# Mutating a nanobody against a CoA-binding domain-containing protein

The target is a CoA-binding domain-containing protein: MMKNKKTLLLGATTKTDRYAFRAINALTQKGHTVIAIGQNAGEVAGVKIHTKAIPVKNIDTVTLYLNPTRQRDYYNYIIEAQPKRVIFNPGTENPELYQLLELNNIEAEVACTLVLLATNQY

The starting nanobody, numbered sequentially rather than by an antibody scheme: QVQLQESGGGLVQAGGSLRLSCAASGFTSSNDYAGWYRQAPGKEREFVAWIYGNGVTYYADSVKGRFTISRDNAKNTVYLQMNSLKPEDTAVYYCARADLDGYPLEVYWGQGTQVTVSS

Co-folded model of the target and the binder:
Amino acid sequence: MMKNKKTLLLGATTKTDRYAFRAINALTQKGHTVIAIGQNAGEVAGVKIHTKAIPVKNIDTVTLYLNPTRQRDYYNYIIEAQPKRVIFNPGTENPELYQLLELNNIEAEVACTLVLLATNQY
Amino acid sequence: QVQLQESGGGLVQAGGSLRLSCAASGFTSSNDYAGWYRQAPGKEREFVAWIYGNGVTYYADSVKGRFTISRDNAKNTVYLQMNSLKPEDTAVYYCARADLDGYPLEVYWGQGTQVTVSS
Repeated sequence: MMKNKKTLLLGATTKTDRYAFRAINALTQKGHTVIAIGQNAGEVAGVKIHTKAIPVKNIDTVTLYLNPTRQRDYYNYIIEAQPKRVIFNPGTENPELYQLLELNNIEAEVACTLVLLATNQY
Repeated sequence: QVQLQESGGGLVQAGGSLRLSCAASGFTSSNDYAGWYRQAPGKEREFVAWIYGNGVTYYADSVKGRFTISRDNAKNTVYLQMNSLKPEDTAVYYCARADLDGYPLEVYWGQGTQVTVSS
């Protein structure tokens, strides 16, 4: 049984062909608690999608399914959540945010969440 | 059937270099991940380096500046150039490939190649 790494997933969607949808399912199946935030309300694998940045506690990992432009709205939210790491999935790489994370002692990891889960590297 | 074959491992003195290769057969993807992992005796398998289909790379902190991942699309082959090798780099090195657009996502693994770095 994998250790529960409470995950804040930004860029959630109910569209089944999207990586974020697949990631919520995979995270949940592996026993991780997921807090999901996206543009449209919904539910994936029992995880409610919030349309606003709700207060969070004890976040181990933030995983990004947002392009760099949309990430800007979440900089303070991510920093205040104080995760151990932030995962930059393909297409979300953002050197500006890497610098902010470094200043706040938060690890930036460039990786695919689905591959991390499938390889037991999450 | 997808098959990955690693080569290029061996015994090398500290400070030396090795180049690992991972040739894929049966794998096609325009949106893929290719990566190198390693596992030392008594330790968990750990990430070493990734390369995307578009050439973006990422490295574990322990290997940054010493290892370089690259790819040759014509040969469907991924490489790991390992320079300035240290005894702590001793491990079985595994190649991994995945089609990011695959549903479900499936990771294919090679058999592994031993790298031993003597002091």

All structures and binding outcomes here come from a model, and none has been measured.

## 1. Position 102

Changing G to R at position 102, in the binder's CDR3 loop, is predicted to be neutral. Both residues make a backbone hydrogen bond to target R22, which may explain why the side chain matters little. The starting design remains the parent sequence, which changes only when a trial improves on it.

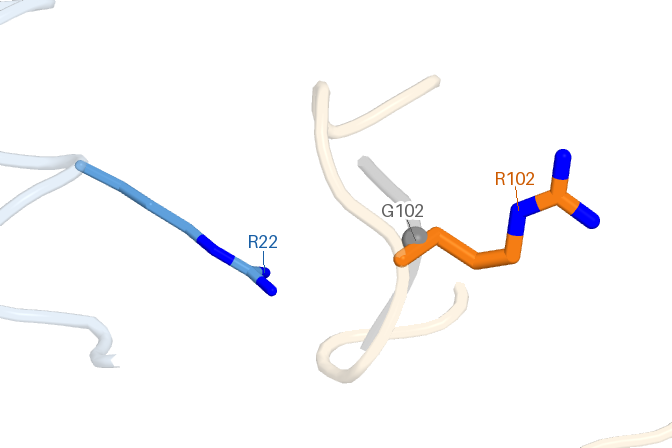
G (gray) to R (orange) at position 102, with target R22 in blue. These views use one predicted model apiece and draw its polar contacts as dashes; the discussion ignores those that don't recur across predictions.

## 2. Positions 56, 58 and 106

Together, V to A at position 56, Y to K at position 58 and E to D at position 106 are computed to be highly unfavorable. In the parent sequence, Y58 lies against target V110 and hydrogen-bonds to the backbone of target A108. Binder V56 grazes target E93, while binder E106 has no consistent partner. The model cannot place the variant reliably, and no single mutation can be blamed.

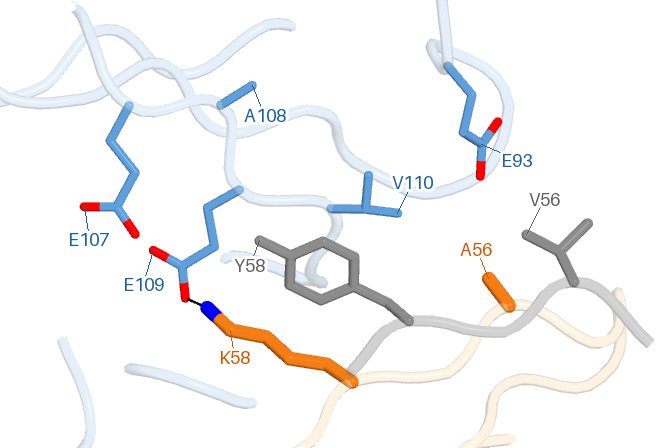
Y to K at position 58 and V to A at position 56, with target E93, A108 and V110.

## 3. Positions 58, 102 and 107

Combining Y to K at position 58, G to S at position 102 and V to L at position 107 is predicted to weaken binding greatly. The original residues meet target A108 and V110, R22, and T119, respectively, but the variant has no dependable bound structure. K58 recurs from trial 2, suggesting that its charge suits the nonpolar target V110 poorly, though it is never tested alone.

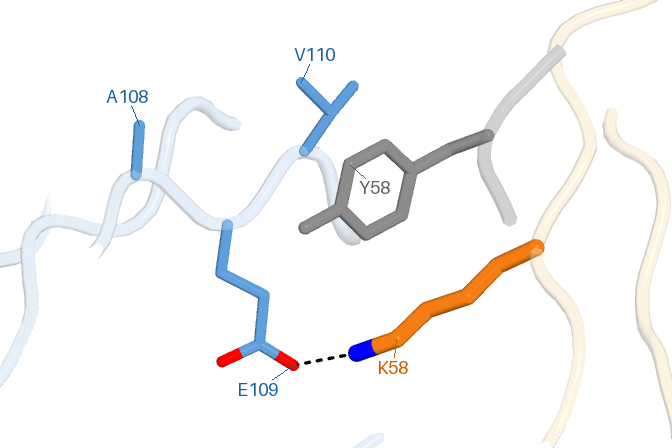
Y to K at position 58, with target A108, E109 and V110.

## 4. Position 58

Y to V at position 58 is predicted to strengthen binding, and it enters the parent sequence. V58 gives up the hydrogen bond to target A108 but stays against target V110. Elsewhere, binder W50 gains contact with target L116, binder Y52 meets target A111, and binder D101 adds a backbone hydrogen bond to target R22. A smaller side chain may let the surfaces settle closer.

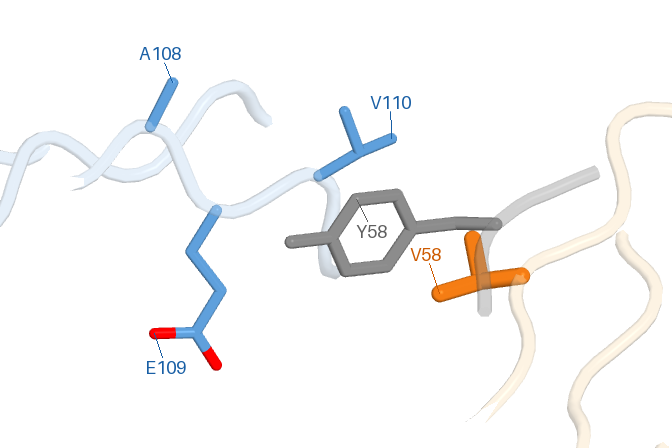
Y to V at position 58, with target A108, E109 and V110.

## 5. Position 103

With Y to L at position 103, the nanobody is less likely to bind, by the model. Either residue rests against target R22, but binder D101 loses its backbone hydrogen bond to that arginine. The branched leucine may shift the loop's fit.

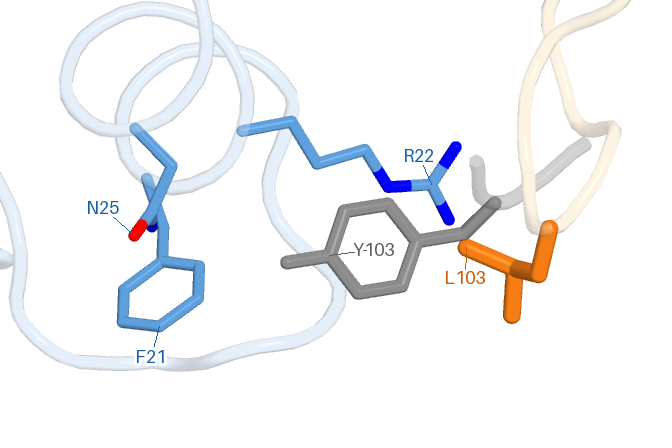
Y to L at position 103, with target F21, R22 and N25.

## 6. Position 101

D to S at position 101 is predicted to be strongly deleterious. D101 makes a hydrogen bond to target Y19 and a backbone one to target R22, whereas serine only brushes them. Aspartate's longer reach and negative charge probably suit this tyrosine and arginine patch.

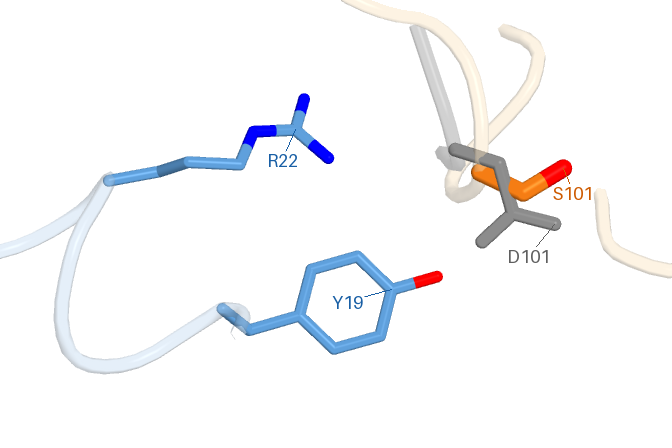
D to S at position 101, with target Y19 and R22.

## 7. Position 105

L to V at position 105 is computed to be very unfavorable. L105 sits against L114 on a target helix, and with valine the binder's placement becomes uncertain. Valine is also hydrophobic but may be too short to reach.

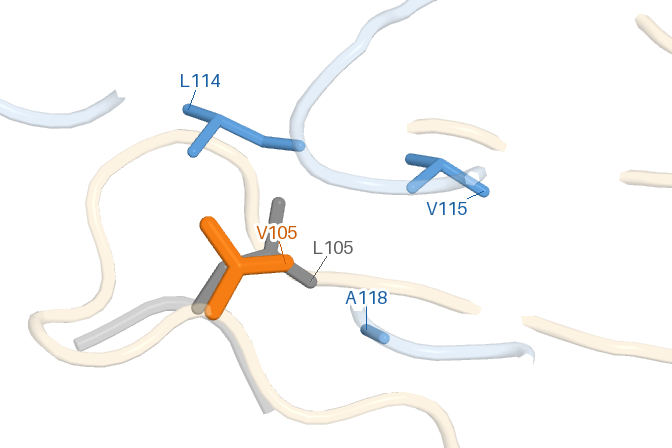
L to V at position 105, with target L114, V115 and A118.

## 8. Position 100

Changing L to D at position 100 is predicted to weaken binding. L100 lightly touches target Y19, R22, C112 and V115. The variant docks differently, with D100 hydrogen-bonded to target N67. A new hydrogen bond need not be a gain when the whole binder moves.

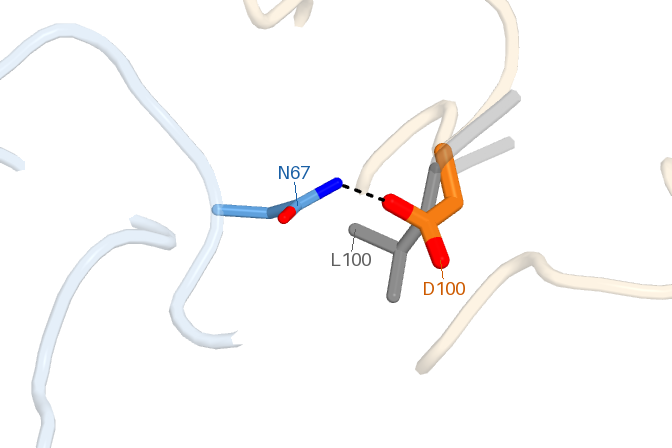
L to D at position 100, with target N67 and the old binder overlaid on the new pose.

## 9. Position 56

V to R at position 56 makes binding far less likely, by the model. V56 only skims target E93 and V110, yet no reliable complex emerges with arginine. A salt bridge to E93 might seem plausible, but there may be too little room for a large side chain.

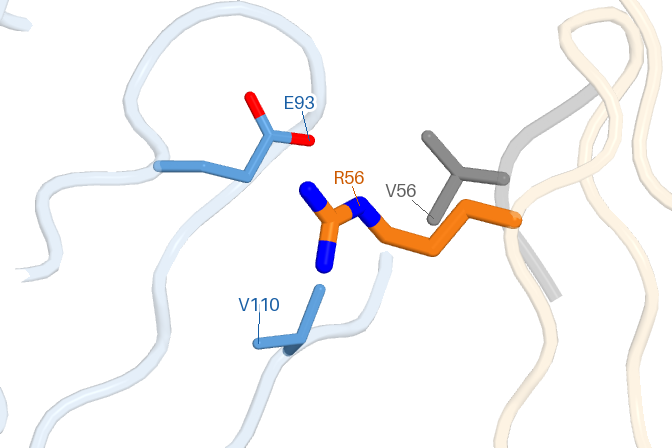
V to R at position 56, with target E93 and V110.

## 10. Positions 50, 52 and 103

W to L at position 50, Y to F at position 52 and Y to Q at position 103 are jointly predicted to be beneficial, and all three join the parent sequence. W50 leans on target A111 and L116, whereas L50 merely grazes target V110. F52 keeps the ring's contacts with target P90 and A111. Lacking a hydroxyl, it rests against target C112 instead of hydrogen-bonding to its backbone. Q103, like the tyrosine before it, lies along target R22.

Phenylalanine plausibly suits its largely nonpolar patch, but the trial cannot apportion credit among the mutations.

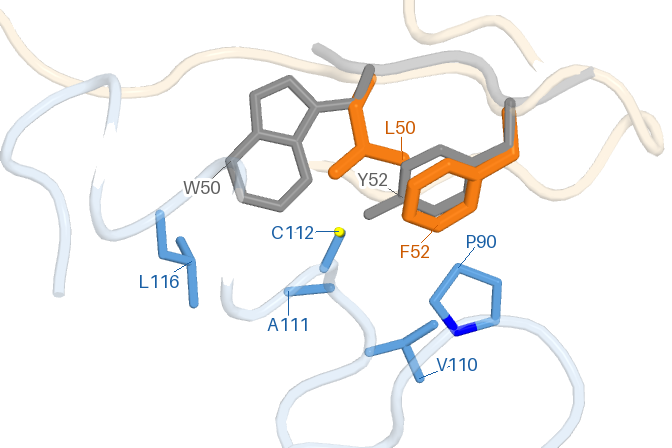
Y to F at position 52 and W to L at position 50, with target P90, V110, A111, C112 and L116.

## 11. Position 33

Y to V at position 33, in CDR1, is predicted to weaken binding sharply. Y33 covers V115 on the target helix, and the valine variant has no well-defined placement. The smaller side chain probably cannot span the gap that the ring fills.

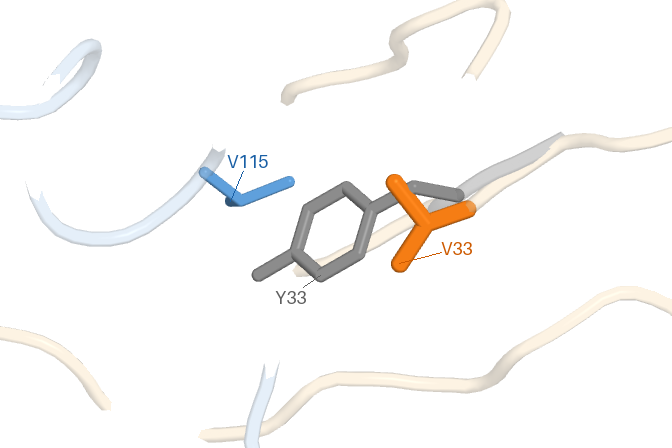
Y to V at position 33, with target V115.

## 12. Position 100

L to A at position 100 is computed to be highly unfavorable. In the current parent sequence, L100 makes a backbone hydrogen bond to target R22, and with alanine the model finds no convincing complex. Alanine has the same backbone groups, so that bond alone does not explain the result. Together with trial 8, it suggests that leucine's nonpolar bulk helps position CDR3.

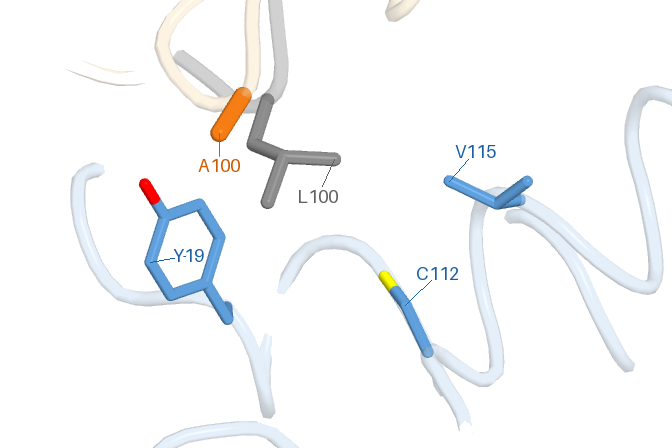
L to A at position 100, with target Y19, C112 and V115.

## 13. Position 52

With F to L at position 52, the design is much less likely to bind, by the model. F52 spreads across target P90, A111 and C112, while the leucine variant cannot be positioned with confidence. Both tyrosine and phenylalanine engage this patch, so a flat ring seems to matter beyond hydrophobicity.

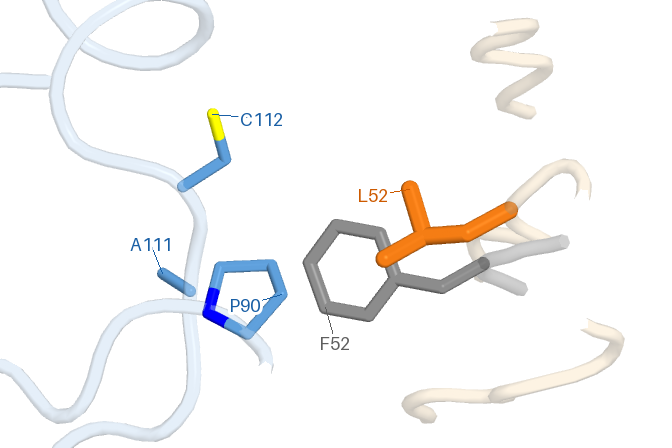
F to L at position 52, with target P90, A111 and C112.

## 14. Position 105

L to W at position 105 is predicted to be severely deleterious. Leucine's contact with target L114 gives way to an uncertain binding arrangement. With valine apparently too small and tryptophan too large, this site seems to select for size and shape.

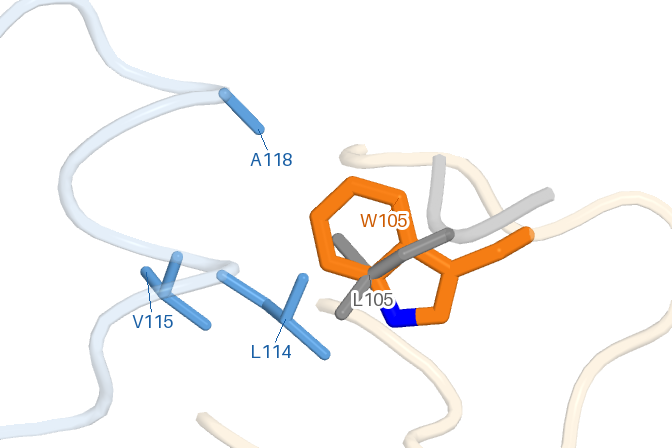
L to W at position 105, overlaid on the earlier design's pose, with target L114, V115 and A118.

## 15. Position 56

V to Y at position 56 is computed to be strongly unfavorable. Tyrosine presses against target E93 and V110, which valine only skims, and binder L100 gains contact with target Y19. However, in the binder's framework, Y37 loses target T119 and F47 loses its backbone hydrogen bond to target Q121. The bulky ring may tilt the binder, improving local contact at a cost elsewhere.

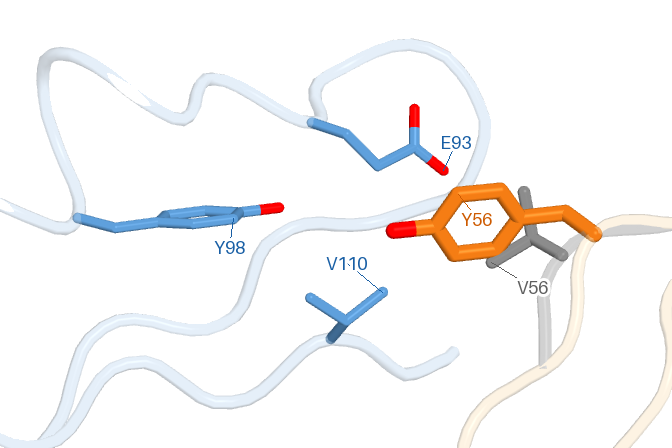
V to Y at position 56, with target E93, Y98 and V110.

## 16. Position 58

V to S at position 58 is predicted to strengthen binding and is carried into the parent sequence. Serine keeps the contact with target V110 and adds a hydrogen bond to its backbone, while binder L50 now reaches target A111. A small side chain with a hydroxyl appears to allow a close approach while satisfying a polar group on this target strand.

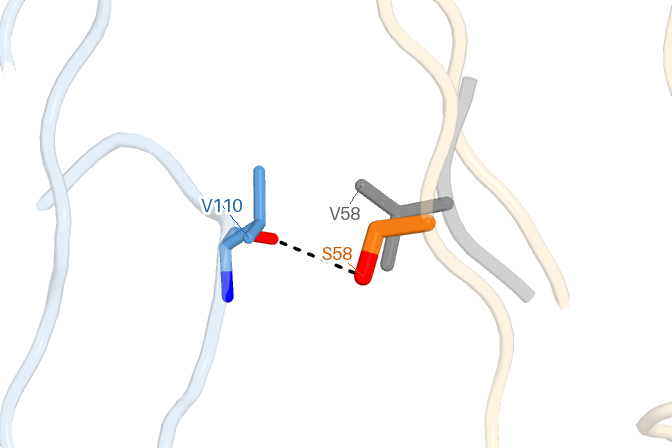
V to S at position 58, with target V110.

## 17. Positions 33, 56 and 57

Y to F at position 33, V to N at position 56 and T to Y at position 57 are together predicted to be deleterious. F33 still meets target V115, N56 adds a hydrogen bond to the existing contact with target E93, and either residue at 57 just brushes target V110. These contacts do not explain the decline, and the mutations are not kept.

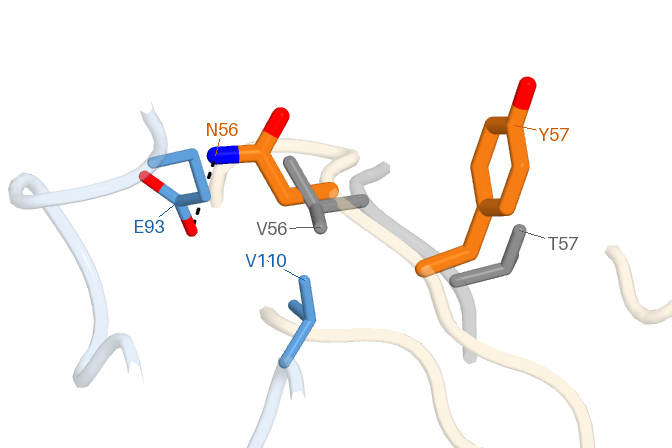
V to N at position 56 and T to Y at position 57, with target E93 and V110.

## The final design and what the target favors

The best design comes from trial 16: QVQLQESGGGLVQAGGSLRLSCAASGFTSSNDYAGWYRQAPGKEREFVALIFGNGVTSYADSVKGRFTISRDNAKNTVYLQMNSLKPEDTAVYYCARADLDGQPLEVYWGQGTQVTVSS

It differs from the start by L50, F52, S58 and Q103. By the model, it is far more likely to bind, and its interface is predicted with confidence.

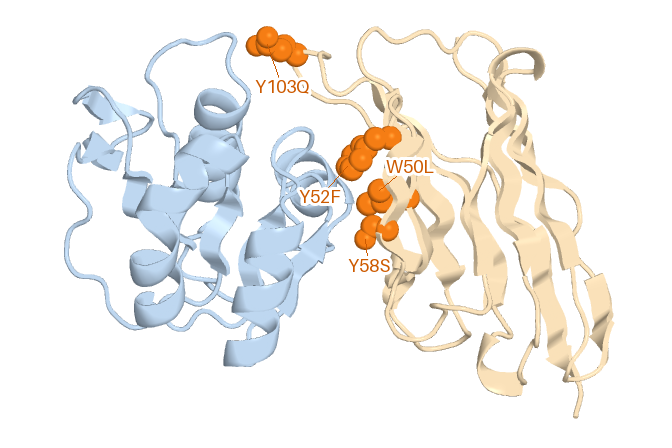
The final complex, with the target pale blue, the binder pale orange and side chains that differ from the start as orange spheres.

Along target P90 and V110 to C112, the predictions favor an aromatic ring at binder position 52 and a small hydrogen-bonding residue at 58. Against the target helix, they favor a ring at binder position 33 for V115 and leucine at 105 for L114. Near target Y19 and R22, they favor leucine at binder position 100 and aspartate at 101, while 102 accepts glycine or arginine. Binder N31 also bonds to target Y19, and binder Y37, R45, F47, V107 and W109 hold the region of target T119 and Q121. Binder L50 and Q103 are supported only in combination with F52.

The predictions argue against large side chains at binder position 56, smaller ones at 33, 52, 100 or 101, leucine at 103, resizing 105 and, less certainly, lysine at 58. They favor an added contact only when the rest of the interface keeps its fit.